Design review of a minibinder against a JAB domain-containing protein from Bacillota

The surface covered by the binder spans helices, strands and loops of this JAB domain-containing protein from Bacillota, and it mixes aliphatic and aromatic side chains with several lysines and arginines. All structures and binding changes described here came from computation, with no laboratory measurement.

Target sequence: MTISENIQRVKIKDSVIDLFKKYIQYKQNGLESGGIIIGKENLQNNDYTIGYATEPYKNDKRKGNRFKRLDTKHIETCNSIYLRSGKIYRYVGEWHTHPEAIPQYSDIDLKNWGKIAKGSDEISLYFHIIVGYEAYRIWKYEKSGIIELLETIYWGDRHERNY

Starting binder, 69 residues: MEEEEEDDGYRRYPDVMDAMLMVAFAIRFAEIDEEDEDDKEEFRRFLEKAEKVLEEFLREEEEEERRRR

Predicted complex (target, then binder):
């Protein structure tokens, strides 16, 4: 058995990080937020850059602990970026919020991540971001079913209470 | 203007239909409860809207090509 330990690198642009901060869910009875993340792959080293994300739009559905991305603006934004970038930026996964300090994926999240991965014959790797109120986390999900936490990133030593 | 489209060795996804439909299906697959009849109906309507978005997007590309003259 060959062991190859390559840590997947993902750069997230500051504008995307600022977007996540806008929607931090401090209260359990608050509305979950989310969107899709849009990124590109460097062919030389297989690093990814997440350069864009969508956010909650008017026609999205927010129920209990679920956020449904039913507004077509998610698709419109992704398609526009895809073409303007010369077809190098594309859907690479989703992000959403949890009302917890250091977020962990739920059984529902894991099941949904698996469904997304089965939706493409050619794409074998997806990223998923969960935003908590002290940190966010990013996982990679391989089509084979392998899931790996890539990073836990803390917002800082103090956090805003009046968001 | 094409100066913002530098070839930096990034992967390209040339099949426009695959790229656009992939995002629509990824969103809906993740969010459908197979036992919820309302979700099934929402899925069909979402796919119809996604197809319309694709048609408008292709028309926009046609207009961009014509403007290049």
């Amino acid at each position: 058995m060959t062991i190859s330990e390559n840590i997947q690198r993902v750069k997230i642009k500051d504008s995307v990080i600022d977007l996540f901060k806008k929607y931090i869910q401090y209260k359990q009875n608050g509305l979950e937020s989310g969107g899709i993340i849009i990124g590109k792959e460097n062919l030389q080293n297989n690093d990814y850059t997440i350069g864009y994300a969508t956010e909650p739009y008017k026609n999205d559905k927010r129920k209990g602990n679920r956020f449904k991305r039913l507004d077509t603006k998610h698709i419109e934004t992704c398609n526009s970026i895809y073409l303007r970038s010369g077809k190098i930026y594309r859907y690479v996964g989703e992000w959403h919020t949890h009302p917890e300090a250091i977020p962990q994926y739920s059984d529902i999240d894991l099941k949904n991540w698996g469904k997304i991965a089965k939706g493409s014959d050619e794409i074998s790797l997806y990223f998923h971001i969960i935003v908590g109120y002290e940190a966010y986390r990013i996982w990679k999900y391989e089509k084979s079913g392998i899931i790996e936490l890539l990073e836990t990133i803390y917002w800082g030593d103090r956090h805003e209470r009046n968001y | 203007m094409e100066e913002e489209e530098e070839d930096d060795g990034y992967r390209r996804y040339p099949d426009v239909m695959d790229a656009m439909l992939m995002v629509a299906f990824a969103i809906r697959f993740a969010e459908i409860d197979e036992e919820d009849e309302d979700d099934k109906e929402e899925f069909r309507r979402f796919l119809e809207k996604a197809e319309k978005v694709l048609e408008e997007f292709l028309r926009e590309e046609e207009e961009e090509e014509r403007r290049r003259r």

In the starting model, a loop near the binder's N-terminus ran along target residues Lys40 to Leu43 and Gly86 to Ile88. The binder's first helix lay across target Tyr82, Ile75, Tyr91 and Ile116, and its second reached from target Lys61 and Lys68 to Leu83. Each round made one or two swaps in the template, meaning the best design up to that point.

Round 1. V16A, in the binder's first helix, was predicted to boost binding greatly and became the template. Val16 had packed against target Tyr82. Alanine kept that contact and added a backbone hydrogen bond to it, while binder Pro14 gained one to target Lys87. Removing the branched side chain probably let this end of the helix settle closer to the target.

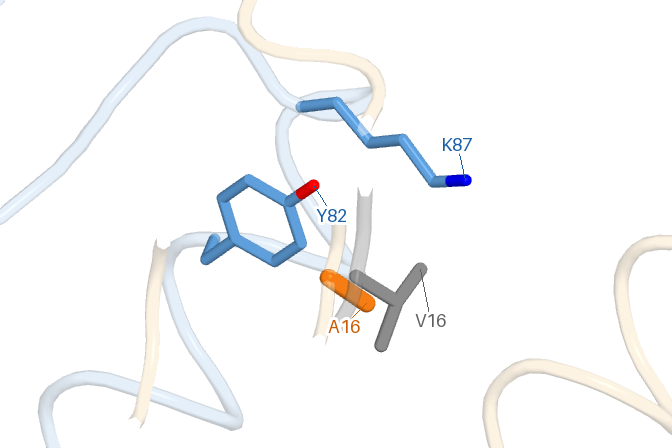
V16A is shown with target Tyr82 and Lys87, with the old side chain in gray, the new one in orange and target residues in blue. These views use one predicted model apiece and draw its polar contacts as dashes; the text follows the consensus of the predictions, so the two can differ.

Round 2. Y13R and A16S together scored far below the template, and both were dropped. In the binder's loop, Tyr13 had hydrogen-bonded to target Tyr82, Lys87 and Arg90 and packed on Ile88, Arg90 and Ile123. Arginine formed a salt bridge with target Glu41 but lost those hydrogen bonds and put a positive charge beside Arg90. Ser16 still contacted target Tyr82, so the tyrosine's removal seemed the likelier cause, though neither swap was tested alone.

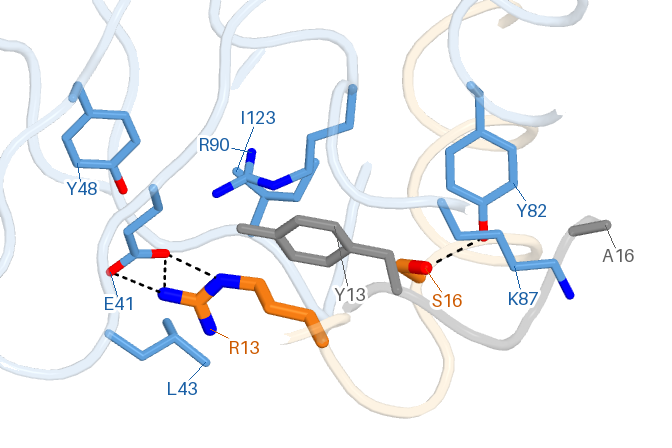
Y13R and A16S are shown with target residues including Glu41, Tyr82, Lys87 and Arg90.

Round 3. With F46L, in the binder's second helix, the modelled interface deteriorated sharply, and the template was unchanged. Phe46 had rested on target Ile75, whereas leucine touched Leu70 and Thr72. Binder Met20 also lost Ile75, suggesting that the larger ring helped hold a hydrophobic cluster around that target residue.

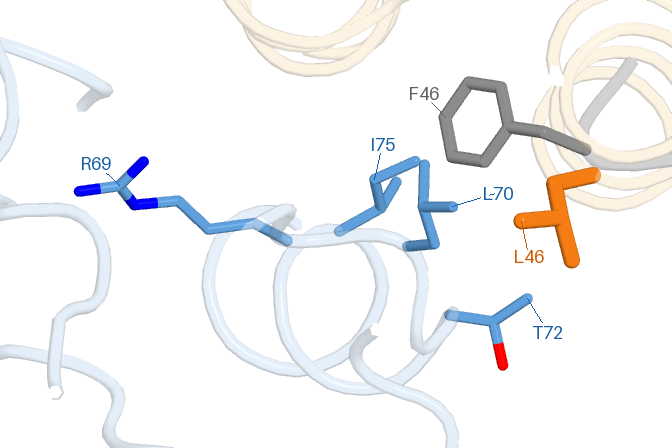
F46L is shown with target Arg69, Leu70, Thr72 and Ile75.

Round 4. E42W was predicted to weaken binding and was not kept. Glu42, in the binder's second helix, had formed a salt bridge with target Lys68 and packed on Leu70. Tryptophan retained Leu70 and reached Asn59 but gave up the salt bridge, and binder Ile27 and Glu31 each lost a contact with target Arg69. A bulky neutral ring appeared ill suited to this positively charged edge.

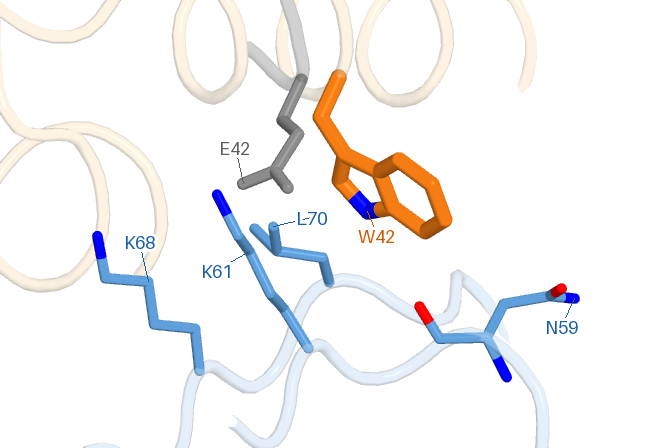
E42W is shown with target Asn59, Lys61, Lys68 and Leu70.

Round 5. F25R with E65L scored below the template and was set aside. Phe25, in the binder's first helix, had lain against target Gly119, which arginine only grazed. In the second helix, Glu65 had paired with target Lys87, while leucine found no lasting partner. Either the lost packing or the lost charge pair could have accounted for the decline.

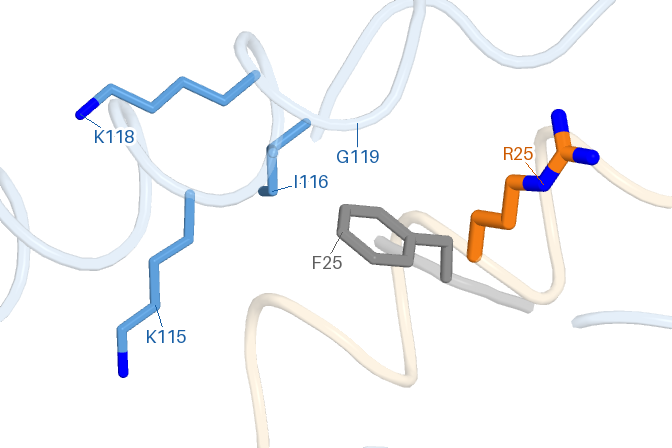
F25R is shown with target Lys115, Ile116, Lys118 and Gly119.

Round 6. V23W was predicted to diminish binding, so valine stayed. Val23, midway along the binder's first helix, had sat against target Ile75, Cys78 and Tyr91. Tryptophan touched all three and Ile36 as well, but binder Ala19, Met20 and Met22 lost their contacts with target Tyr82, Ile75 and Tyr91, respectively. The large ring probably made room for itself at its neighbours' expense.

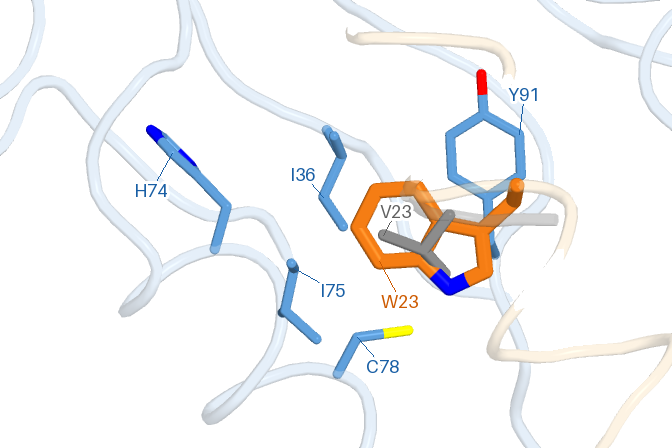
V23W is shown with target Ile36, His74, Ile75, Cys78 and Tyr91.

Round 7. A30G and E42D together improved the modelled interface, and both entered the template. In the binder's first helix, Gly30 exchanged alanine's packing on target Asn112 and Ile116 for a backbone hydrogen bond to Asn112. Asp42 kept the contacts with target Lys68 and Leu70 and added a salt bridge to Lys61. A closer backbone approach and a better placed carboxylate were both plausible reasons, and the round could not separate them.

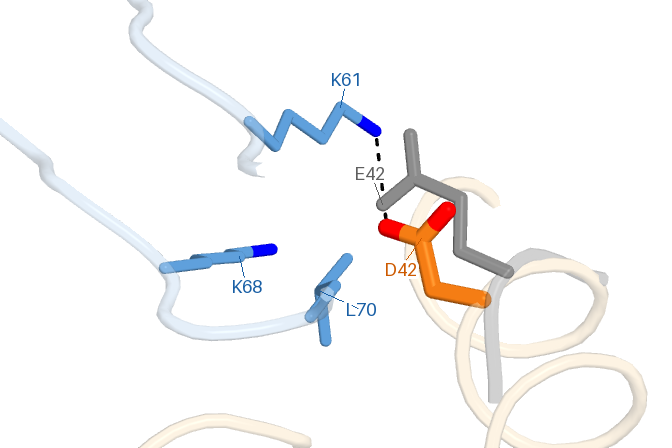
E42D is shown with target Lys61, Lys68 and Leu70.

Round 8. A24I with F29A, both in the binder's first helix, was predicted to strengthen binding, and the pair was carried forward. Ala24 had hardly reached target Ile75, and isoleucine packed against it. Phe29 had only brushed target Lys115, whereas alanine sat on both Lys115 and Ile116. Binder Phe25 also gained target Ile116 and Gly119. Filling one gap while trimming bulk elsewhere may have seated the helix better, although each swap's share was unknown.

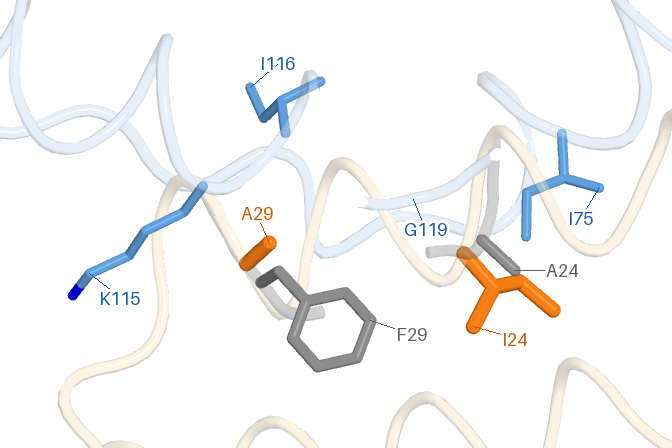
F29A and A24I are shown with target Ile75, Lys115, Ile116 and Gly119.

Round 9. D15E with V23W was predicted to be highly damaging, and the template stood. At loop position 15 of the binder, either acid made only marginal contact with target Tyr82. Trp23 lost valine's contacts with target Ile36 and Cys78, and binder Ile24 came away from Ile75. This pointed to crowding by the tryptophan, consistent with round 6.

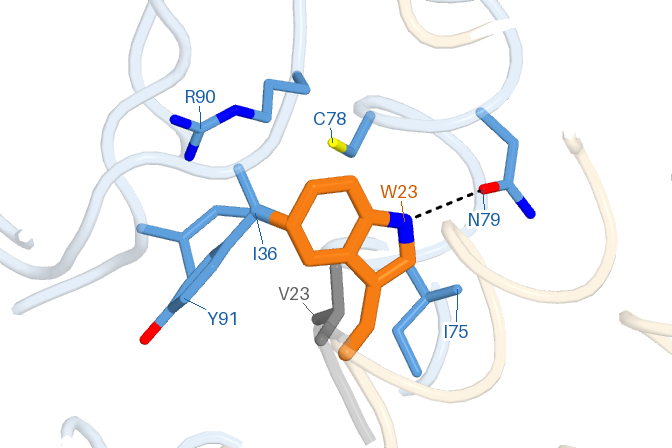
V23W is shown with target residues including Ile36, Ile75, Cys78 and Tyr91.

Round 10. The combination of V23W and F57Y scored far below the template and was discarded. Trp23 no longer touched target Cys78. In the binder's second helix, Phe57 had covered target Asn79, Tyr82 and Leu83, and tyrosine kept only Asn79. Packing thus thinned on both binder helices, and the added hydroxyl's part in that remained unclear.

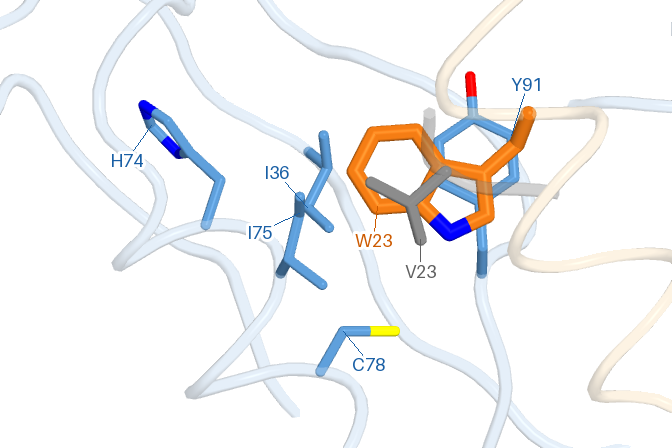
V23W is shown with target Ile36, His74, Ile75, Cys78 and Tyr91.

Round 11. Pairing V23W with E35D made the modelled interface deteriorate steeply, and neither was retained. Position 35, in a binder loop, had no persistent target contact with either acid. Trp23 touched target His74 in place of Cys78, while binder Met20, Ile24 and Phe25 lost target Asn79, Ile75 and Ile116, respectively. Displacement of the first helix by the ring was the likeliest explanation.

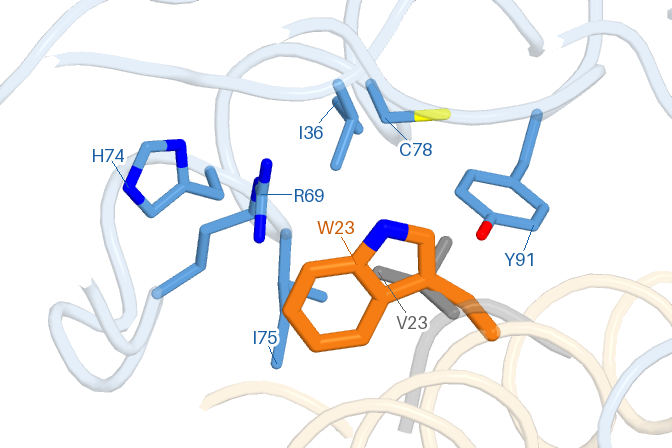
V23W is shown with target residues including Ile36, His74, Ile75 and Cys78.

Round 12. Y10K was predicted to weaken binding and was left behind. Tyr10, in the binder's N-terminal loop, had packed on target Lys40, Glu41, Asn42 and Ile88, and lysine made no stable contact. Binder Gly9 and Arg11 also lost their backbone hydrogen bonds to target Leu43 and Glu41. The aromatic ring apparently pinned this stretch in place, which a flexible charged chain could not do.

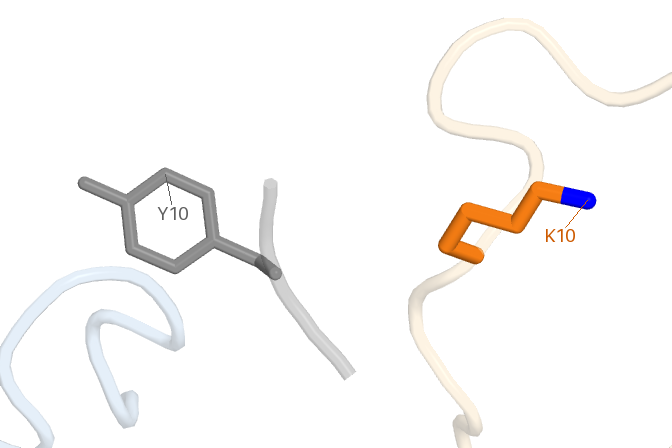
Y10K is shown with the old binder laid onto the new pose and no target residue near enough to draw.

Round 13. M22S with V23W scored far below the template, which remained as it was. Binder Met22 had packed on target Tyr91 and Ile123, but the short, polar serine only skimmed Ser120 and Ile123. Trp23 again traded target Cys78 for His74, and binder Phe25 and Ala29 both left Ile116. With tryptophan present, the cost of the serine could not be judged separately.

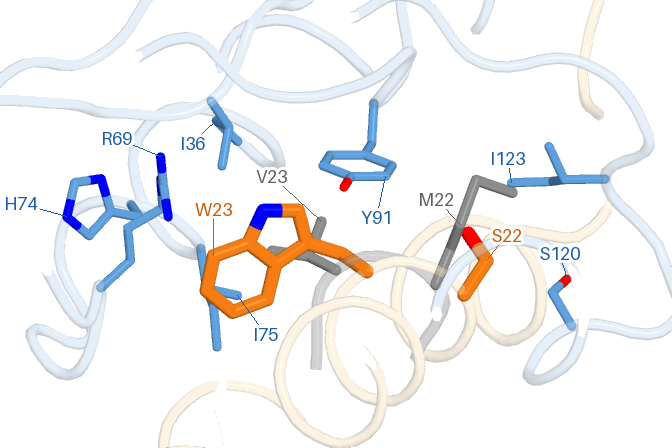
V23W and M22S are shown with target residues including His74, Tyr91, Ser120 and Ile123.

Round 14. D38E was predicted to be tolerated, scoring about level with the template, and was not adopted. Asp38, in the binder's second helix, had no regular target partner, and the longer glutamate reached Lys63 to form a salt bridge. That bridge brought no evident benefit, perhaps because exposed charges are already well served by water.

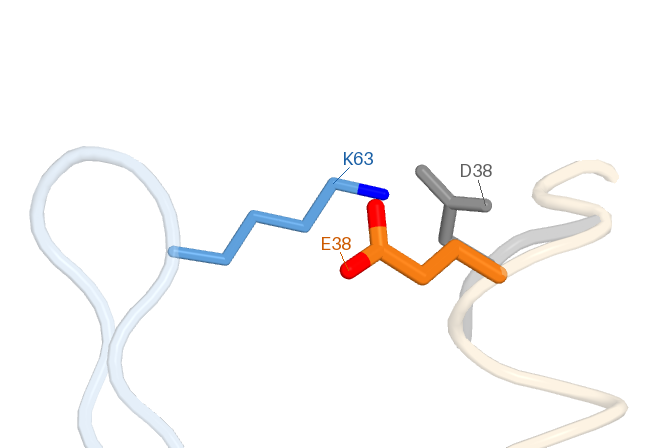
D38E is shown with target Lys63.

Round 15. D18R with F57Y left predicted binding essentially unchanged, so the template was kept. In the binder's first helix, Arg18 formed a salt bridge with target Glu122, where aspartate had made no firm contact. Tyr57 kept target Asn79 but shifted from Tyr82 and Leu83 to Glu76 and Ser80, and binder Met20 took up the vacated pair. Gains and losses may have cancelled, or both swaps may have mattered little.

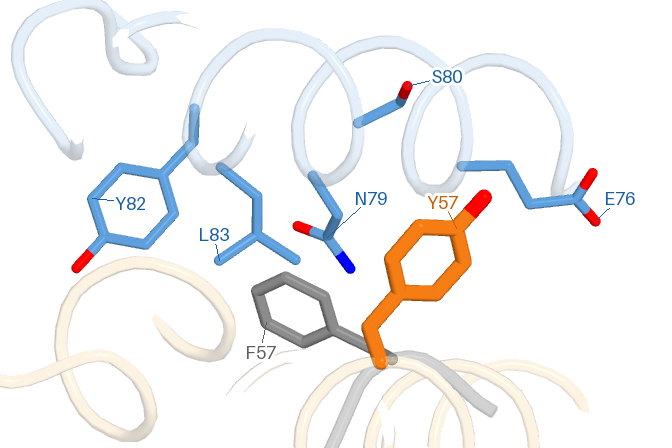
F57Y is shown with target Glu76, Asn79, Ser80, Tyr82 and Leu83.

Round 16. D18R with V23W was predicted to diminish binding severely and was rejected. Binder Arg18 again paired with target Glu122. Trp23 touched target His74 instead of Cys78, and binder Met22 lost Tyr91. Since the arginine had been tolerated alongside F57Y, the tryptophan was the more probable cause, with the salt bridge unable to compensate.

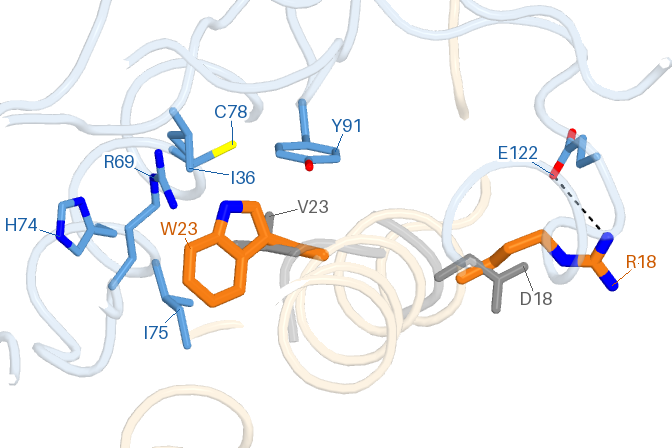
V23W and D18R are shown with target residues including His74, Cys78, Tyr91 and Glu122.

Round 17. Y13P and D39K together scored far below the template and went no further. Binder Tyr13 had hydrogen-bonded to target Tyr82, Lys87 and Arg90, and Asp39, in the second helix, had paired with target Lys68. The variant could not be placed reliably on the target, so its contacts were unknown. Proline lacks both the aromatic ring and a backbone NH, and lysine reverses the charge facing Lys68, so either could have been disruptive.

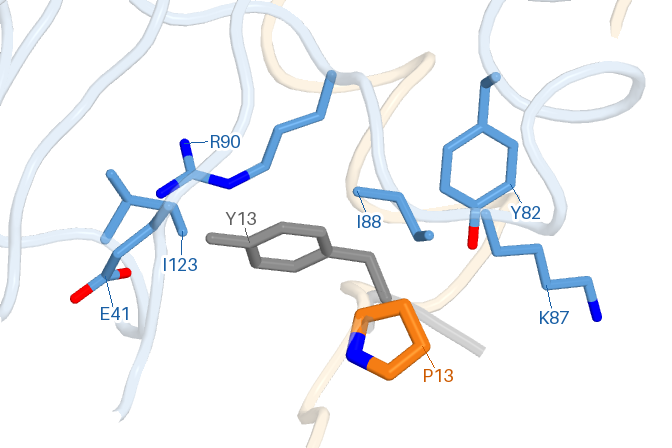
Y13P is shown with target residues including Tyr82, Lys87, Ile88 and Arg90.

Round 18. With M20L and E61I, the modelled interface deteriorated, and the template held. Met20, in the binder's first helix, had spanned target Ile75 and Asn79, and leucine kept only Asn79. Glu61, in the second helix, had packed on target Leu83 and formed a salt bridge with Lys87, whereas isoleucine scarcely touched Leu83. Binder Pro14 and Ala16 also lost their backbone hydrogen bonds. Reduced reach, lost charge or both may have been responsible.

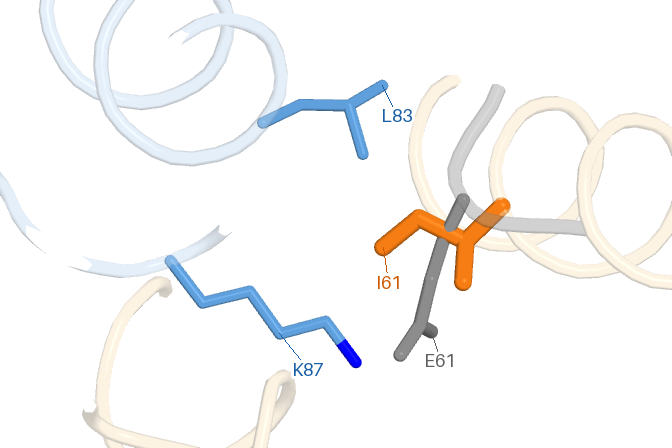
E61I is shown with target Leu83 and Lys87.

Round 19. I24N with E61R was predicted to be very damaging and was not taken forward. The binder's polar Asn24 left target Ile75 and lay against Gly119. Binder Arg61 lost target Leu83 and made only faint contact with Lys87, an attractive charge pair having become a like-charged one. The backbone hydrogen bonds of binder Pro14 and Ala16 disappeared again, suggesting that Glu61 helped steady that region, though it was never swapped alone.

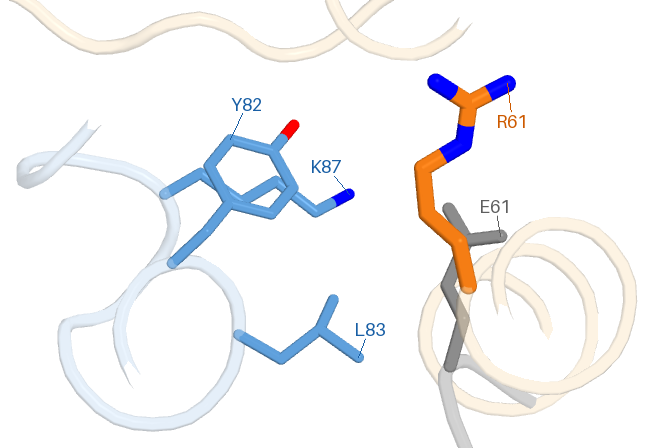
E61R is shown with target Tyr82, Leu83 and Lys87.

The best design overall was the template from round 8, carrying V16A, A24I, F29A, A30G and E42D. It scored far above the starting binder, and its interface was predicted with confidence.

Final binder: MEEEEEDDGYRRYPDAMDAMLMVIFAIRAGEIDEEDEDDKEDFRRFLEKAEKVLEEFLREEEEEERRRR

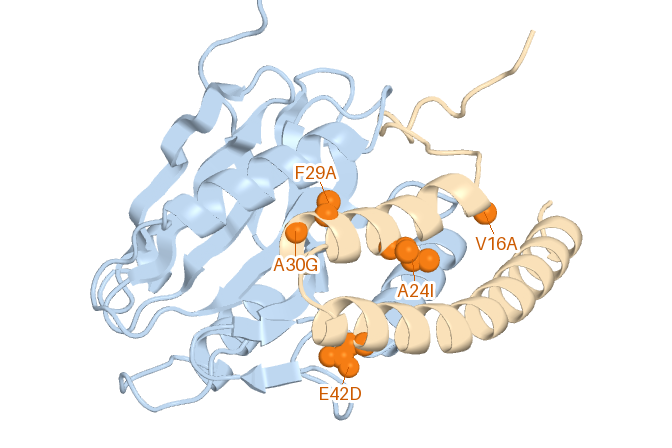
The whole final complex is shown with the target in pale blue, the binder in pale orange and the side chains that differ from the start as orange spheres.

For this target, the predictions favored a closely seated first helix flanked by aromatic anchors. Single swaps gave the firmest guidance: alanine at binder position 16 against target Tyr82, compact valine at 23 among target Ile36, Ile75, Cys78 and Tyr91, tyrosine at 10 against target Lys40 to Asn42 and Ile88, and phenylalanine at 46 on target Ile75. Paired swaps more tentatively favored tyrosine at binder position 13 beside target Arg90, hydrophobic side chains at 20 and 24 on target Ile75, and small residues at 29 and 30 facing target Asn112, Lys115 and Ile116.

Around that core, the predictions favored acids at binder position 42, near target Lys61 and Lys68, and less certainly at 39 facing Lys68 and at 61 and 65 facing Lys87. New salt bridges from binder positions 18 and 38 brought no clear predicted gain. The predictions argued against tryptophan at binder positions 23 and 42, removing the rings at 10, 13 and 46, and probably placing positive charge opposite the target's lysines and arginines.